Reading a Glutaredoxin Surface, One Substitution at a Time

The target here is a glutaredoxin domain-containing protein. Glutaredoxins are small enzymes that use glutathione to help reduce disulfide bonds. The chain modelled, which may be one domain of a longer protein, is this:

Target sequence: MNKTPIVFSMEGCPHCDNLKKQLKERKIDFIEKDVDKKENEVLYESFSKKVDSTYLPAVLIGKKAFIAEKSYKTIDQAVDIIESYLQELSHRENR

The site combines three surfaces. One helix offers Phe47, Lys49, Lys50 and Val51. A strand runs through Lys64, Ala65, Phe66 and Ile67, with Lys63 just before it and the loop from Lys70 to Lys73 just after. A second helix presents Gln77, Asp80, Ile81, Ser84, Tyr85, Glu88 and Arg92. Greasy and aromatic patches therefore sit among many positive charges.

The binder is a 68-residue miniprotein with three strands and a helix. Its second strand runs alongside the target's strand, and its helix lies over Phe66, Ile81 and Tyr85.

Starting binder: DPDPDAAVVLEFRAPTRDGDVLEGWVIDESGDRDEALREARELARWFADFVNPNADAAITIRVRASSN

Every structure and every binding outcome below is computed; none has been measured. Each mutant is compared with the incumbent, the best design so far, and its substitutions are kept only if it takes over that role.

1. The first mutant has methionine in place of Glu39. This residue is on the binder's helix, where its acidic side chain forms salt bridges with the target's Lys63 and Lys64. For the methionine variant, we'd expect binding to be far weaker than the incumbent's, so the starting design stays. The model gives no trustworthy placement for the mutant, so its new contacts can't be read. A likely reason is that methionine has no charge to pair with the two lysines.

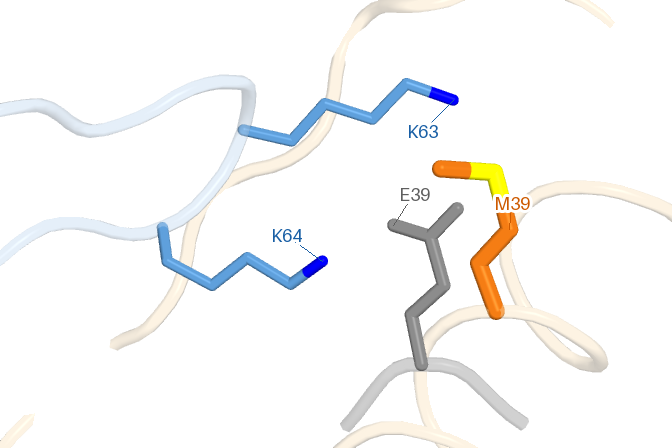
Methionine in place of the binder's Glu39, laid onto the earlier design's pose near target Lys63 and Lys64, with the old side chain in gray, the new one in orange and the target's residues in blue. Only one of the repeated predictions is pictured each time, with dashes for its possible hydrogen bonds; a bond that most other predictions lack is treated as absent in the text.

2. This mutant has lysine in place of Glu39, the same helix position with the same two salt bridges to Lys63 and Lys64. The predicted affinity class is badly compromised, and the incumbent is unchanged. Again the predicted complex is too uncertain to show what the new side chain touches. Lysine reverses the charge, so repulsion from the target's lysines is a plausible cause.

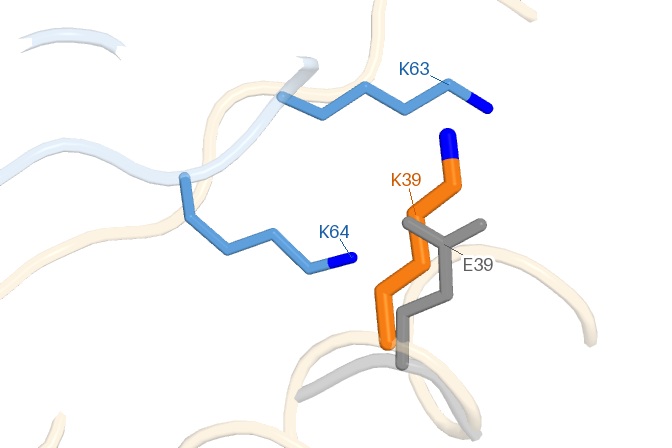
Lysine in place of the binder's Glu39, laid onto the earlier design's pose beside target Lys63 and Lys64.

3. Here valine stands in place of Ser66, on the binder's third strand. The serine has no steady contact with the target. Predicted target affinity is higher than the incumbent's, so Val66 is carried forward. The valine now rests against the target's Lys50. Lysine is charged only at its tip, and the gain probably comes from a nonpolar side chain covering the greasy part of its long chain.

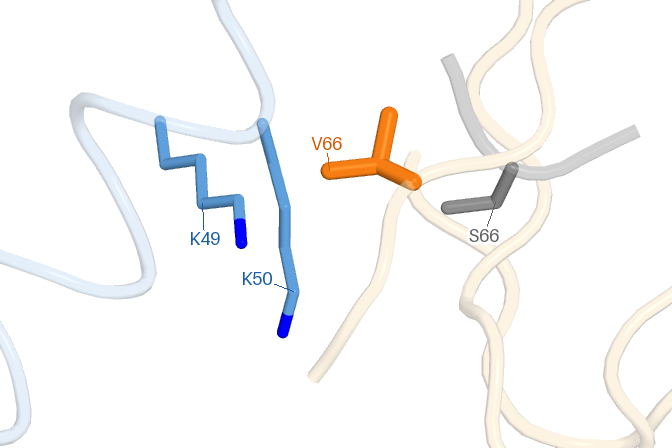
Valine in place of the binder's Ser66, near target Lys49 and Lys50.

4. The substitution is asparagine in place of Ala7, on the binder's first strand, where the small alanine sits against the target's Lys50. For this variant, we'd expect binding to be weaker than the incumbent's, and alanine stays. The asparagine makes no lasting contact, and the salt bridge between the binder's Asp28 and the target's Lys63 also disappears from the model. Asparagine is bulkier and more polar than alanine, which may suit this spot less well.

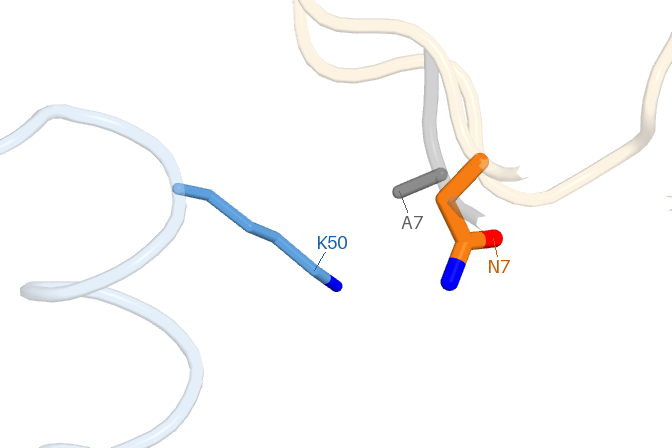
Asparagine in place of the binder's Ala7, near target Lys50.

5. Three substitutions arrive together: serine in place of Leu22, tyrosine in place of Trp25 and leucine in place of Arg64. Leu22 packs against the target's Ser71 and Lys73. Trp25 covers Val51, Ala65, Ile67 and Lys70, and pairs backbone to backbone with Ala65. Arg64 uses its side chain to hydrogen-bond to the backbone of Lys50. The predicted affinity class is severely compromised, and none of the three is kept. No dependable pose emerges, so the damage can't be divided among them. Together they trade away nonpolar surface, aromatic surface and a hydrogen-bonding side chain, which may be too much to lose at once.

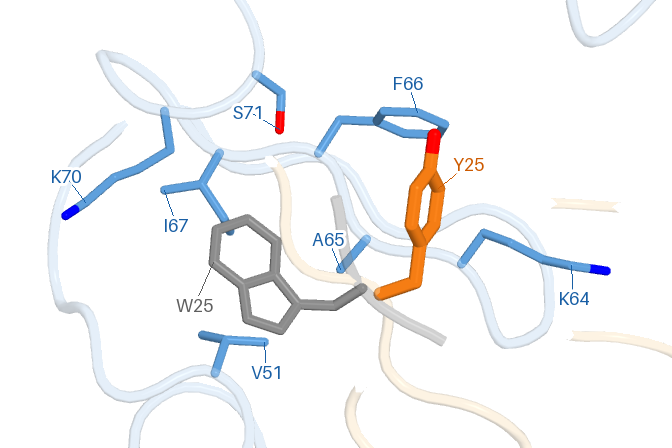
Tyrosine in place of the binder's Trp25, laid onto the earlier design's pose among target Val51, Lys64, Ala65, Phe66, Ile67, Lys70 and Ser71.

6. This mutant has arginine in place of Glu39. In the incumbent, which now carries Val66, the glutamate packs against the target's Lys64 and forms a salt bridge with it. Predicted target affinity is far lower than the incumbent's, so the glutamate remains. The arginine's contacts can't be assigned with any confidence. Like lysine before it, arginine puts a positive charge next to positive charges, and repulsion is the likely problem.

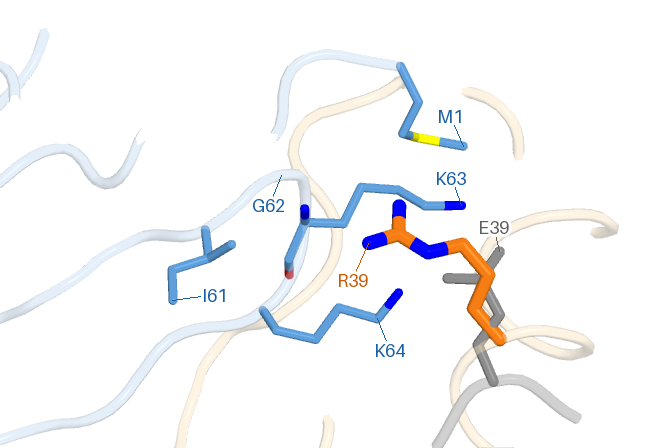
Arginine in place of the binder's Glu39, laid onto the earlier design's pose near target Met1, Ile61, Gly62, Lys63 and Lys64.

7. Proline takes the place of Ser67, near the end of the binder's third strand. The serine has no steady contact with the target. For the proline variant, we'd expect binding to be stronger than the incumbent's, and Pro67 joins Val66 in the new incumbent. The residue's backbone now hydrogen-bonds to the target's Lys49. That added bond may account for the gain; the proline side chain itself has no listed contact.

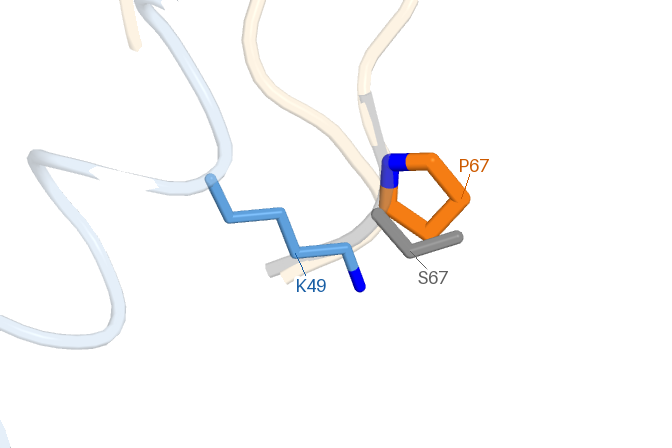
Proline in place of the binder's Ser67, near target Lys49.

8. This mutant combines isoleucine in place of Leu22, valine in place of Ile27 and leucine in place of Val66. Leu22 packs against the target's Ser71. Ile27, on the second strand, packs against Phe47 and Lys50 and pairs backbone to backbone with Lys63. Val66 sits against Lys49 and Lys50. The predicted affinity class is heavily compromised, and the incumbent keeps all three original residues. The mutant's pose is too uncertain to interpret. Every swap is nonpolar for nonpolar, so the fit of the side chains may matter as well as their greasiness, but the contacts don't show which change does the harm.

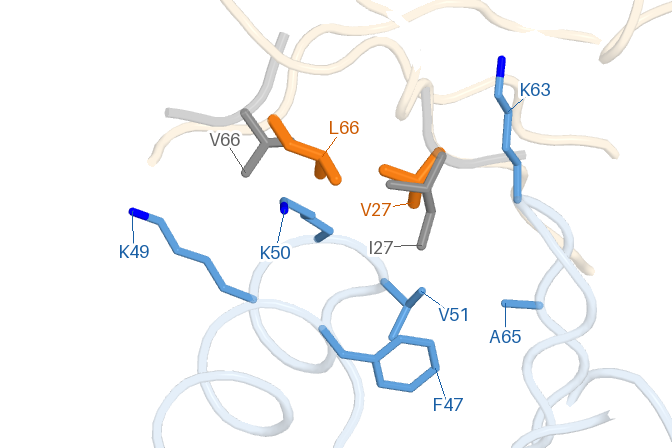
Valine in place of the binder's Ile27 and leucine in place of its Val66, laid onto the earlier design's pose near target Phe47, Lys49, Lys50, Val51, Lys63 and Ala65.

9. The substitution is alanine in place of Glu23, on the second strand. Glu23 packs against the target's Lys70, pairs with it backbone to backbone, and makes a further backbone hydrogen bond to Ser71. Predicted target affinity is far lower than the incumbent's, so Glu23 stays. The new complex isn't predicted clearly enough to say which of these contacts survive. Alanine's side chain is very short, and it probably can't cover Lys70 as glutamate does.

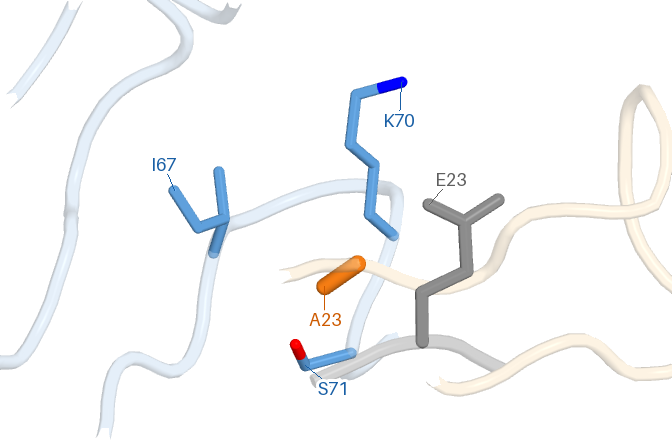
Alanine in place of the binder's Glu23, laid onto the earlier design's pose near target Ile67, Lys70 and Ser71.

10. Here glycine replaces Ile27, which packs against the target's Phe47 and Lys50 while its backbone pairs with that of Lys63. For the glycine variant, we'd expect binding to be far weaker than the incumbent's, and the isoleucine is retained. The model offers no reliable arrangement for the mutant. Glycine has no side chain beyond a hydrogen, so the simplest inference is that the nonpolar cover over Phe47 is gone.

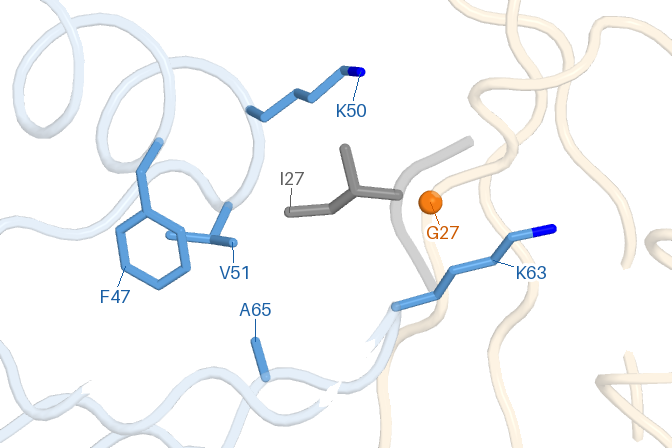
Glycine in place of the binder's Ile27, near target Phe47, Lys50, Val51, Lys63 and Ala65.

11. This mutant has phenylalanine in place of Leu43, on the binder's helix. The leucine packs against the target's Lys64, Phe66 and Tyr85. The predicted affinity class is greatly improved, and Phe43 joins Val66 and Pro67 in the incumbent. The new side chain touches the same three residues, so the contact list alone doesn't explain the size of the gain. A broad aromatic ring may simply suit a patch that already contains Phe66 and Tyr85.

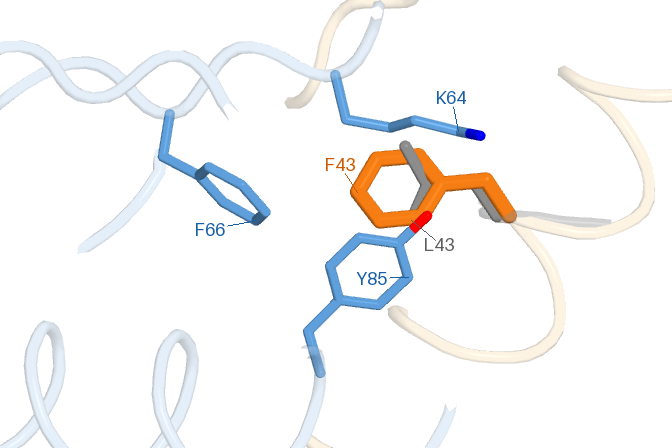
Phenylalanine in place of the binder's Leu43, near target Lys64, Phe66 and Tyr85.

12. Arginine stands in place of Ile27, the second-strand residue that packs against the target's Phe47 and Lys50 and pairs with Lys63 through its backbone. Predicted target affinity is far lower than the incumbent's, so isoleucine holds the position. No pose is firm enough to show where the arginine goes. It brings a positive charge close to Lys50 and Lys63 and gives up a compact nonpolar side chain, both likely drawbacks.

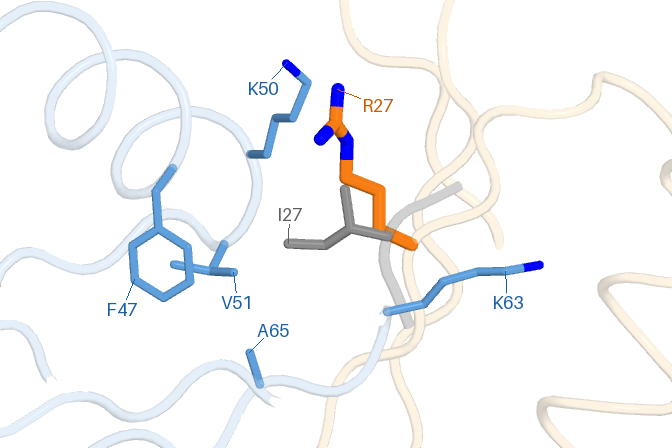
Arginine in place of the binder's Ile27, near target Phe47, Lys50, Val51, Lys63 and Ala65.

13. The substitution is phenylalanine in place of Leu22, at the start of the second strand, where the leucine packs against the target's Ser71 and Lys73. For this variant, we'd expect binding to be far weaker than the incumbent's, and Leu22 stays. The phenylalanine keeps Lys73 and gains Gln77, but loses Ser71. The larger ring may not fit where leucine does, although one exchanged contact hardly explains so large a drop.

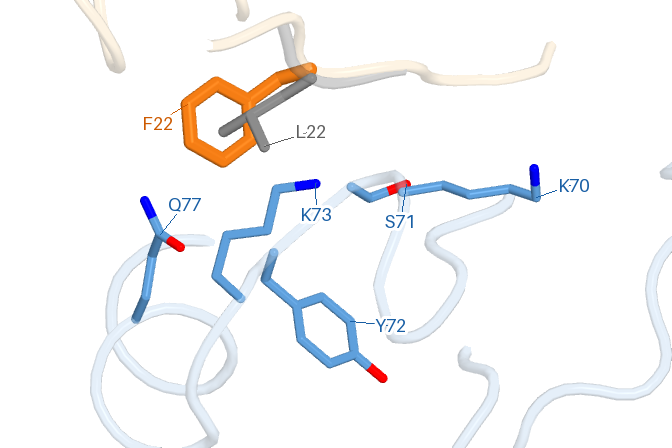
Phenylalanine in place of the binder's Leu22, near target Lys70, Ser71, Tyr72, Lys73 and Gln77.

14. Histidine takes the place of Trp46, on the binder's helix. The tryptophan spreads over the target's Ile81, Ser84, Tyr85 and Glu88. The predicted affinity class is strongly compromised, and the tryptophan is kept. Histidine gains a hydrogen bond to Ser84 and still packs against Ser84, Tyr85 and Glu88, but contact with Ile81 is gone. Elsewhere, the binder's Glu42 no longer packs against Arg92. Histidine is smaller and more polar, so the new hydrogen bond probably doesn't repay the lost nonpolar cover.

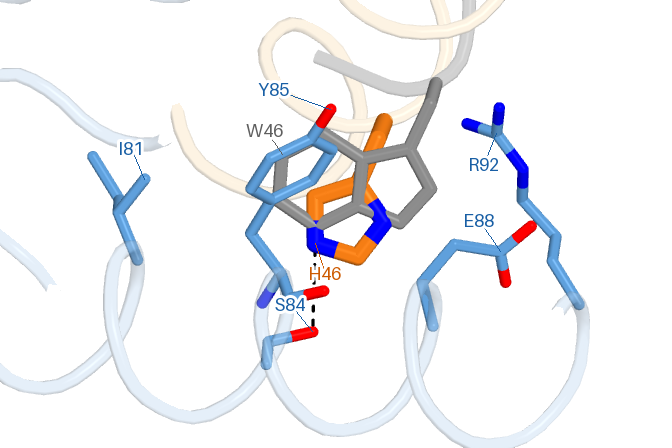
Histidine in place of the binder's Trp46, near target Ile81, Ser84, Tyr85, Glu88 and Arg92.

15. Asparagine in place of Ala7 appears again, now in the incumbent that carries Phe43, Val66 and Pro67. As before, the alanine packs against the target's Lys50. Predicted target affinity is lower than the incumbent's, and alanine stays. This time the asparagine does keep its contact with Lys50, so a lost contact can't be the whole story. Its greater size and polarity remain a reasonable, unproven explanation in both settings.

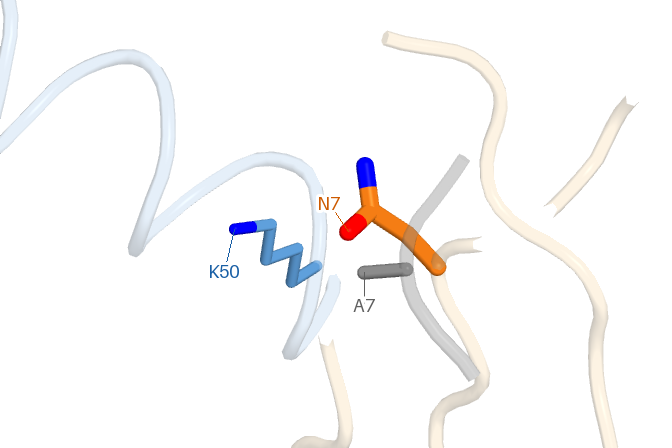
Asparagine in place of the binder's Ala7, near target Lys50, in the design carrying Phe43.

16. This mutant has glutamate in place of Leu22, which packs against the target's Ser71 and Lys73. For the glutamate variant, we'd expect binding to be far weaker than the incumbent's, so leucine remains. The glutamate side chain hydrogen-bonds to the backbone of Tyr72, but the packing on Ser71 and Lys73 is lost. Farther away, Glu42 loses its packing and salt bridge with Arg92, and Trp46 loses Ile81. A charged side chain is probably a poor substitute for leucine's nonpolar one here, even with a lysine nearby.

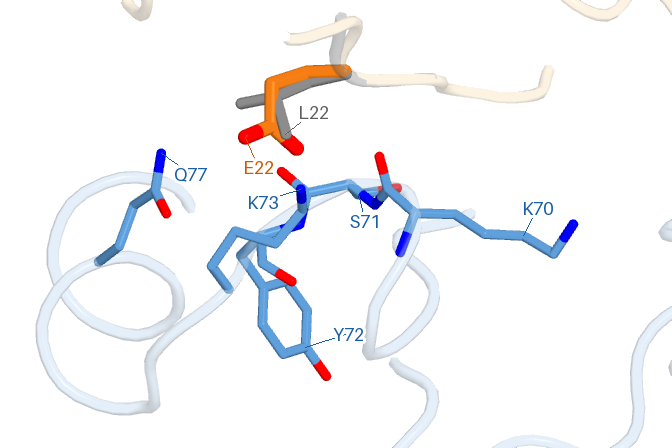
Glutamate in place of the binder's Leu22, near target Lys70, Ser71, Tyr72, Lys73 and Gln77.

17. Three substitutions come together: glutamate in place of Ala6, histidine in place of Glu23 and alanine in place of Pro67. Ala6 has no steady contact with the target. Glu23 packs against Lys70, pairs with its backbone and makes a backbone hydrogen bond to Ser71. Pro67 hydrogen-bonds to Lys49 through its backbone. The predicted affinity class is improved, and all three are carried forward beside Phe43 and Val66. His23 and Ala67 keep every contact of the residues they replace, Glu6 still touches nothing steadily, and the binder's Phe47 loses a contact with Ser71. The contacts therefore don't explain the gain, and it can't be credited to any one substitution.

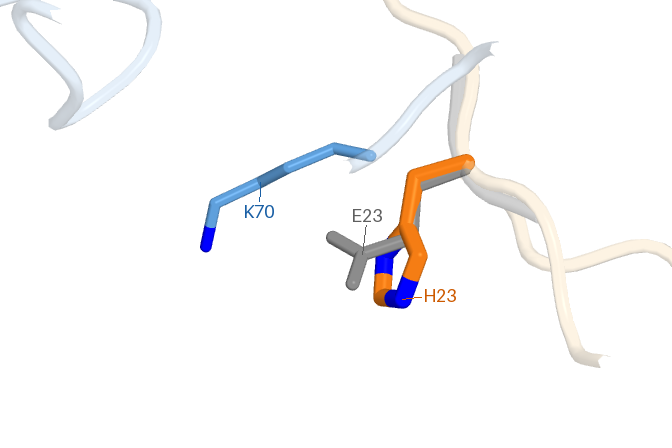
Histidine in place of the binder's Glu23, near target Lys70.

18. Here valine replaces the binder's own Phe47, a helix residue that packs against the target's Phe66 and Ile81. Predicted target affinity is far lower than the incumbent's, and the phenylalanine stays. Valine makes no steady contact at all. The binder's Leu22 also loses Lys73, and Glu42 loses its packing on Arg92. Valine is smaller and not aromatic, so it probably can't fill the space over Phe66 and Ile81.

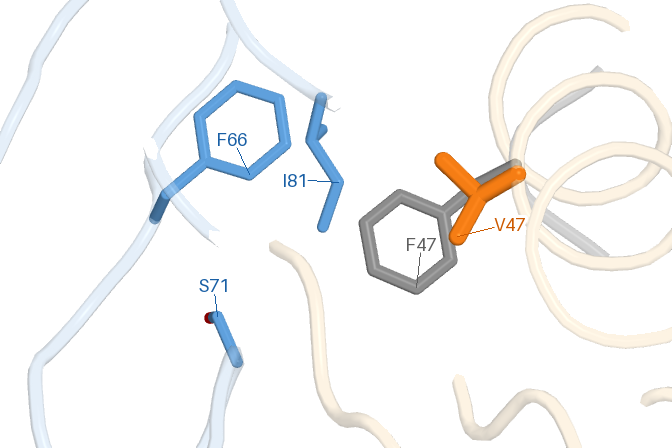
Valine in place of the binder's Phe47, near target Phe66, Ser71 and Ile81.

19. This mutant joins isoleucine in place of Glu39, glutamine in place of Glu42 and leucine in place of Asn68. Glu39 forms a salt bridge with the target's Lys63, Glu42 packs against Arg92 and forms a salt bridge with it, and Asn68 hydrogen-bonds to Lys50. For this variant, we'd expect binding to be weaker than the incumbent's, and none of the three is kept. Ile39 makes only slight contact with Lys63 and Lys64, as does Leu68 with Lys50. Gln42 still packs against Arg92 and hydrogen-bonds to it. Trp25 loses Ala65, and Val26 loses Lys64. Removing two negative charges from a positive surface is a likely contributor, but the three effects can't be separated.

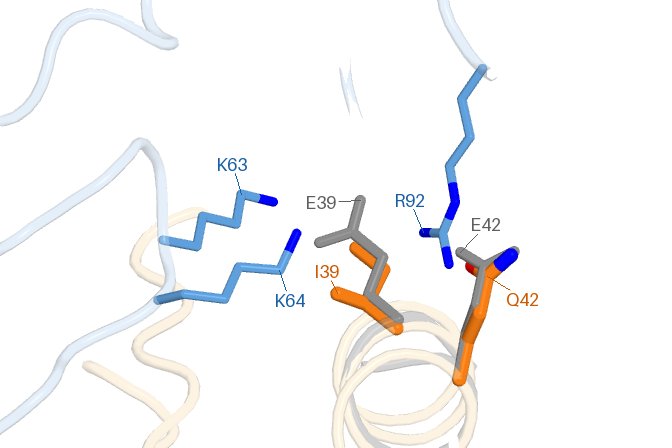
Isoleucine in place of the binder's Glu39 and glutamine in place of its Glu42, near target Lys63, Lys64 and Arg92.

The best design overall is thus the one that took over with Glu6, His23 and Ala67. Relative to the start it carries glutamate in place of Ala6, histidine in place of Glu23, phenylalanine in place of Leu43, valine in place of Ser66 and alanine in place of Ser67. Its predicted affinity is far higher than the starting design's, and its interface is modelled with confidence.

Final binder: DPDPDEAVVLEFRAPTRDGDVLHGWVIDESGDRDEALREAREFARWFADFVNPNADAAITIRVRAVAN

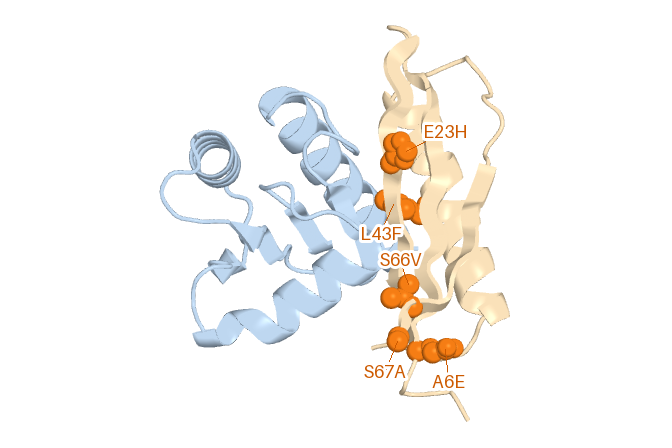
The whole final complex, with the target in pale blue, the binder in pale orange and the side chains that differ from the start shown as orange spheres.

What does this target want from a binder? The predictions favor large aromatic side chains on the helix, facing Phe66, Ile81 and Tyr85. Phenylalanine at 43 outperforms leucine, tryptophan at 46 outperforms histidine, and phenylalanine at 47 outperforms valine. Phe50 packs on the same helix of the target but was never varied.

Around that patch, the predictions favor negative charge facing the target's lysines and arginine. Position 39 is the clearest case: methionine, lysine and arginine each do far worse than glutamate, and isoleucine fares worse within a combination. Glu42, facing Arg92, looks useful too, though it was changed only alongside others.

On the second strand, side-chain fit seems to matter. Position 22 favors leucine over phenylalanine or glutamate, and position 27 favors isoleucine over glycine or arginine. Close nonpolar relatives at these positions appear only in a failed combination, so they remain doubtful. Position 23 needs something that covers Lys70: glutamate and histidine both do so, while alanine is far worse. Trp25 has broad contacts, but its replacement was never tested alone.

Near Lys49 and Lys50, the predictions favor small nonpolar residues: alanine over asparagine at 7, and valine over serine at 66. At 67 the backbone bond to Lys49 forms with either proline or alanine, so the side chain seems less critical there.

What to avoid is positive charge facing the lysines, shrinking the aromatic residues on the helix, and polar replacements for well-packed nonpolar ones. A new hydrogen bond is not enough by itself: His46 and Glu22 each gain one, and both are still predicted to bind far more weakly.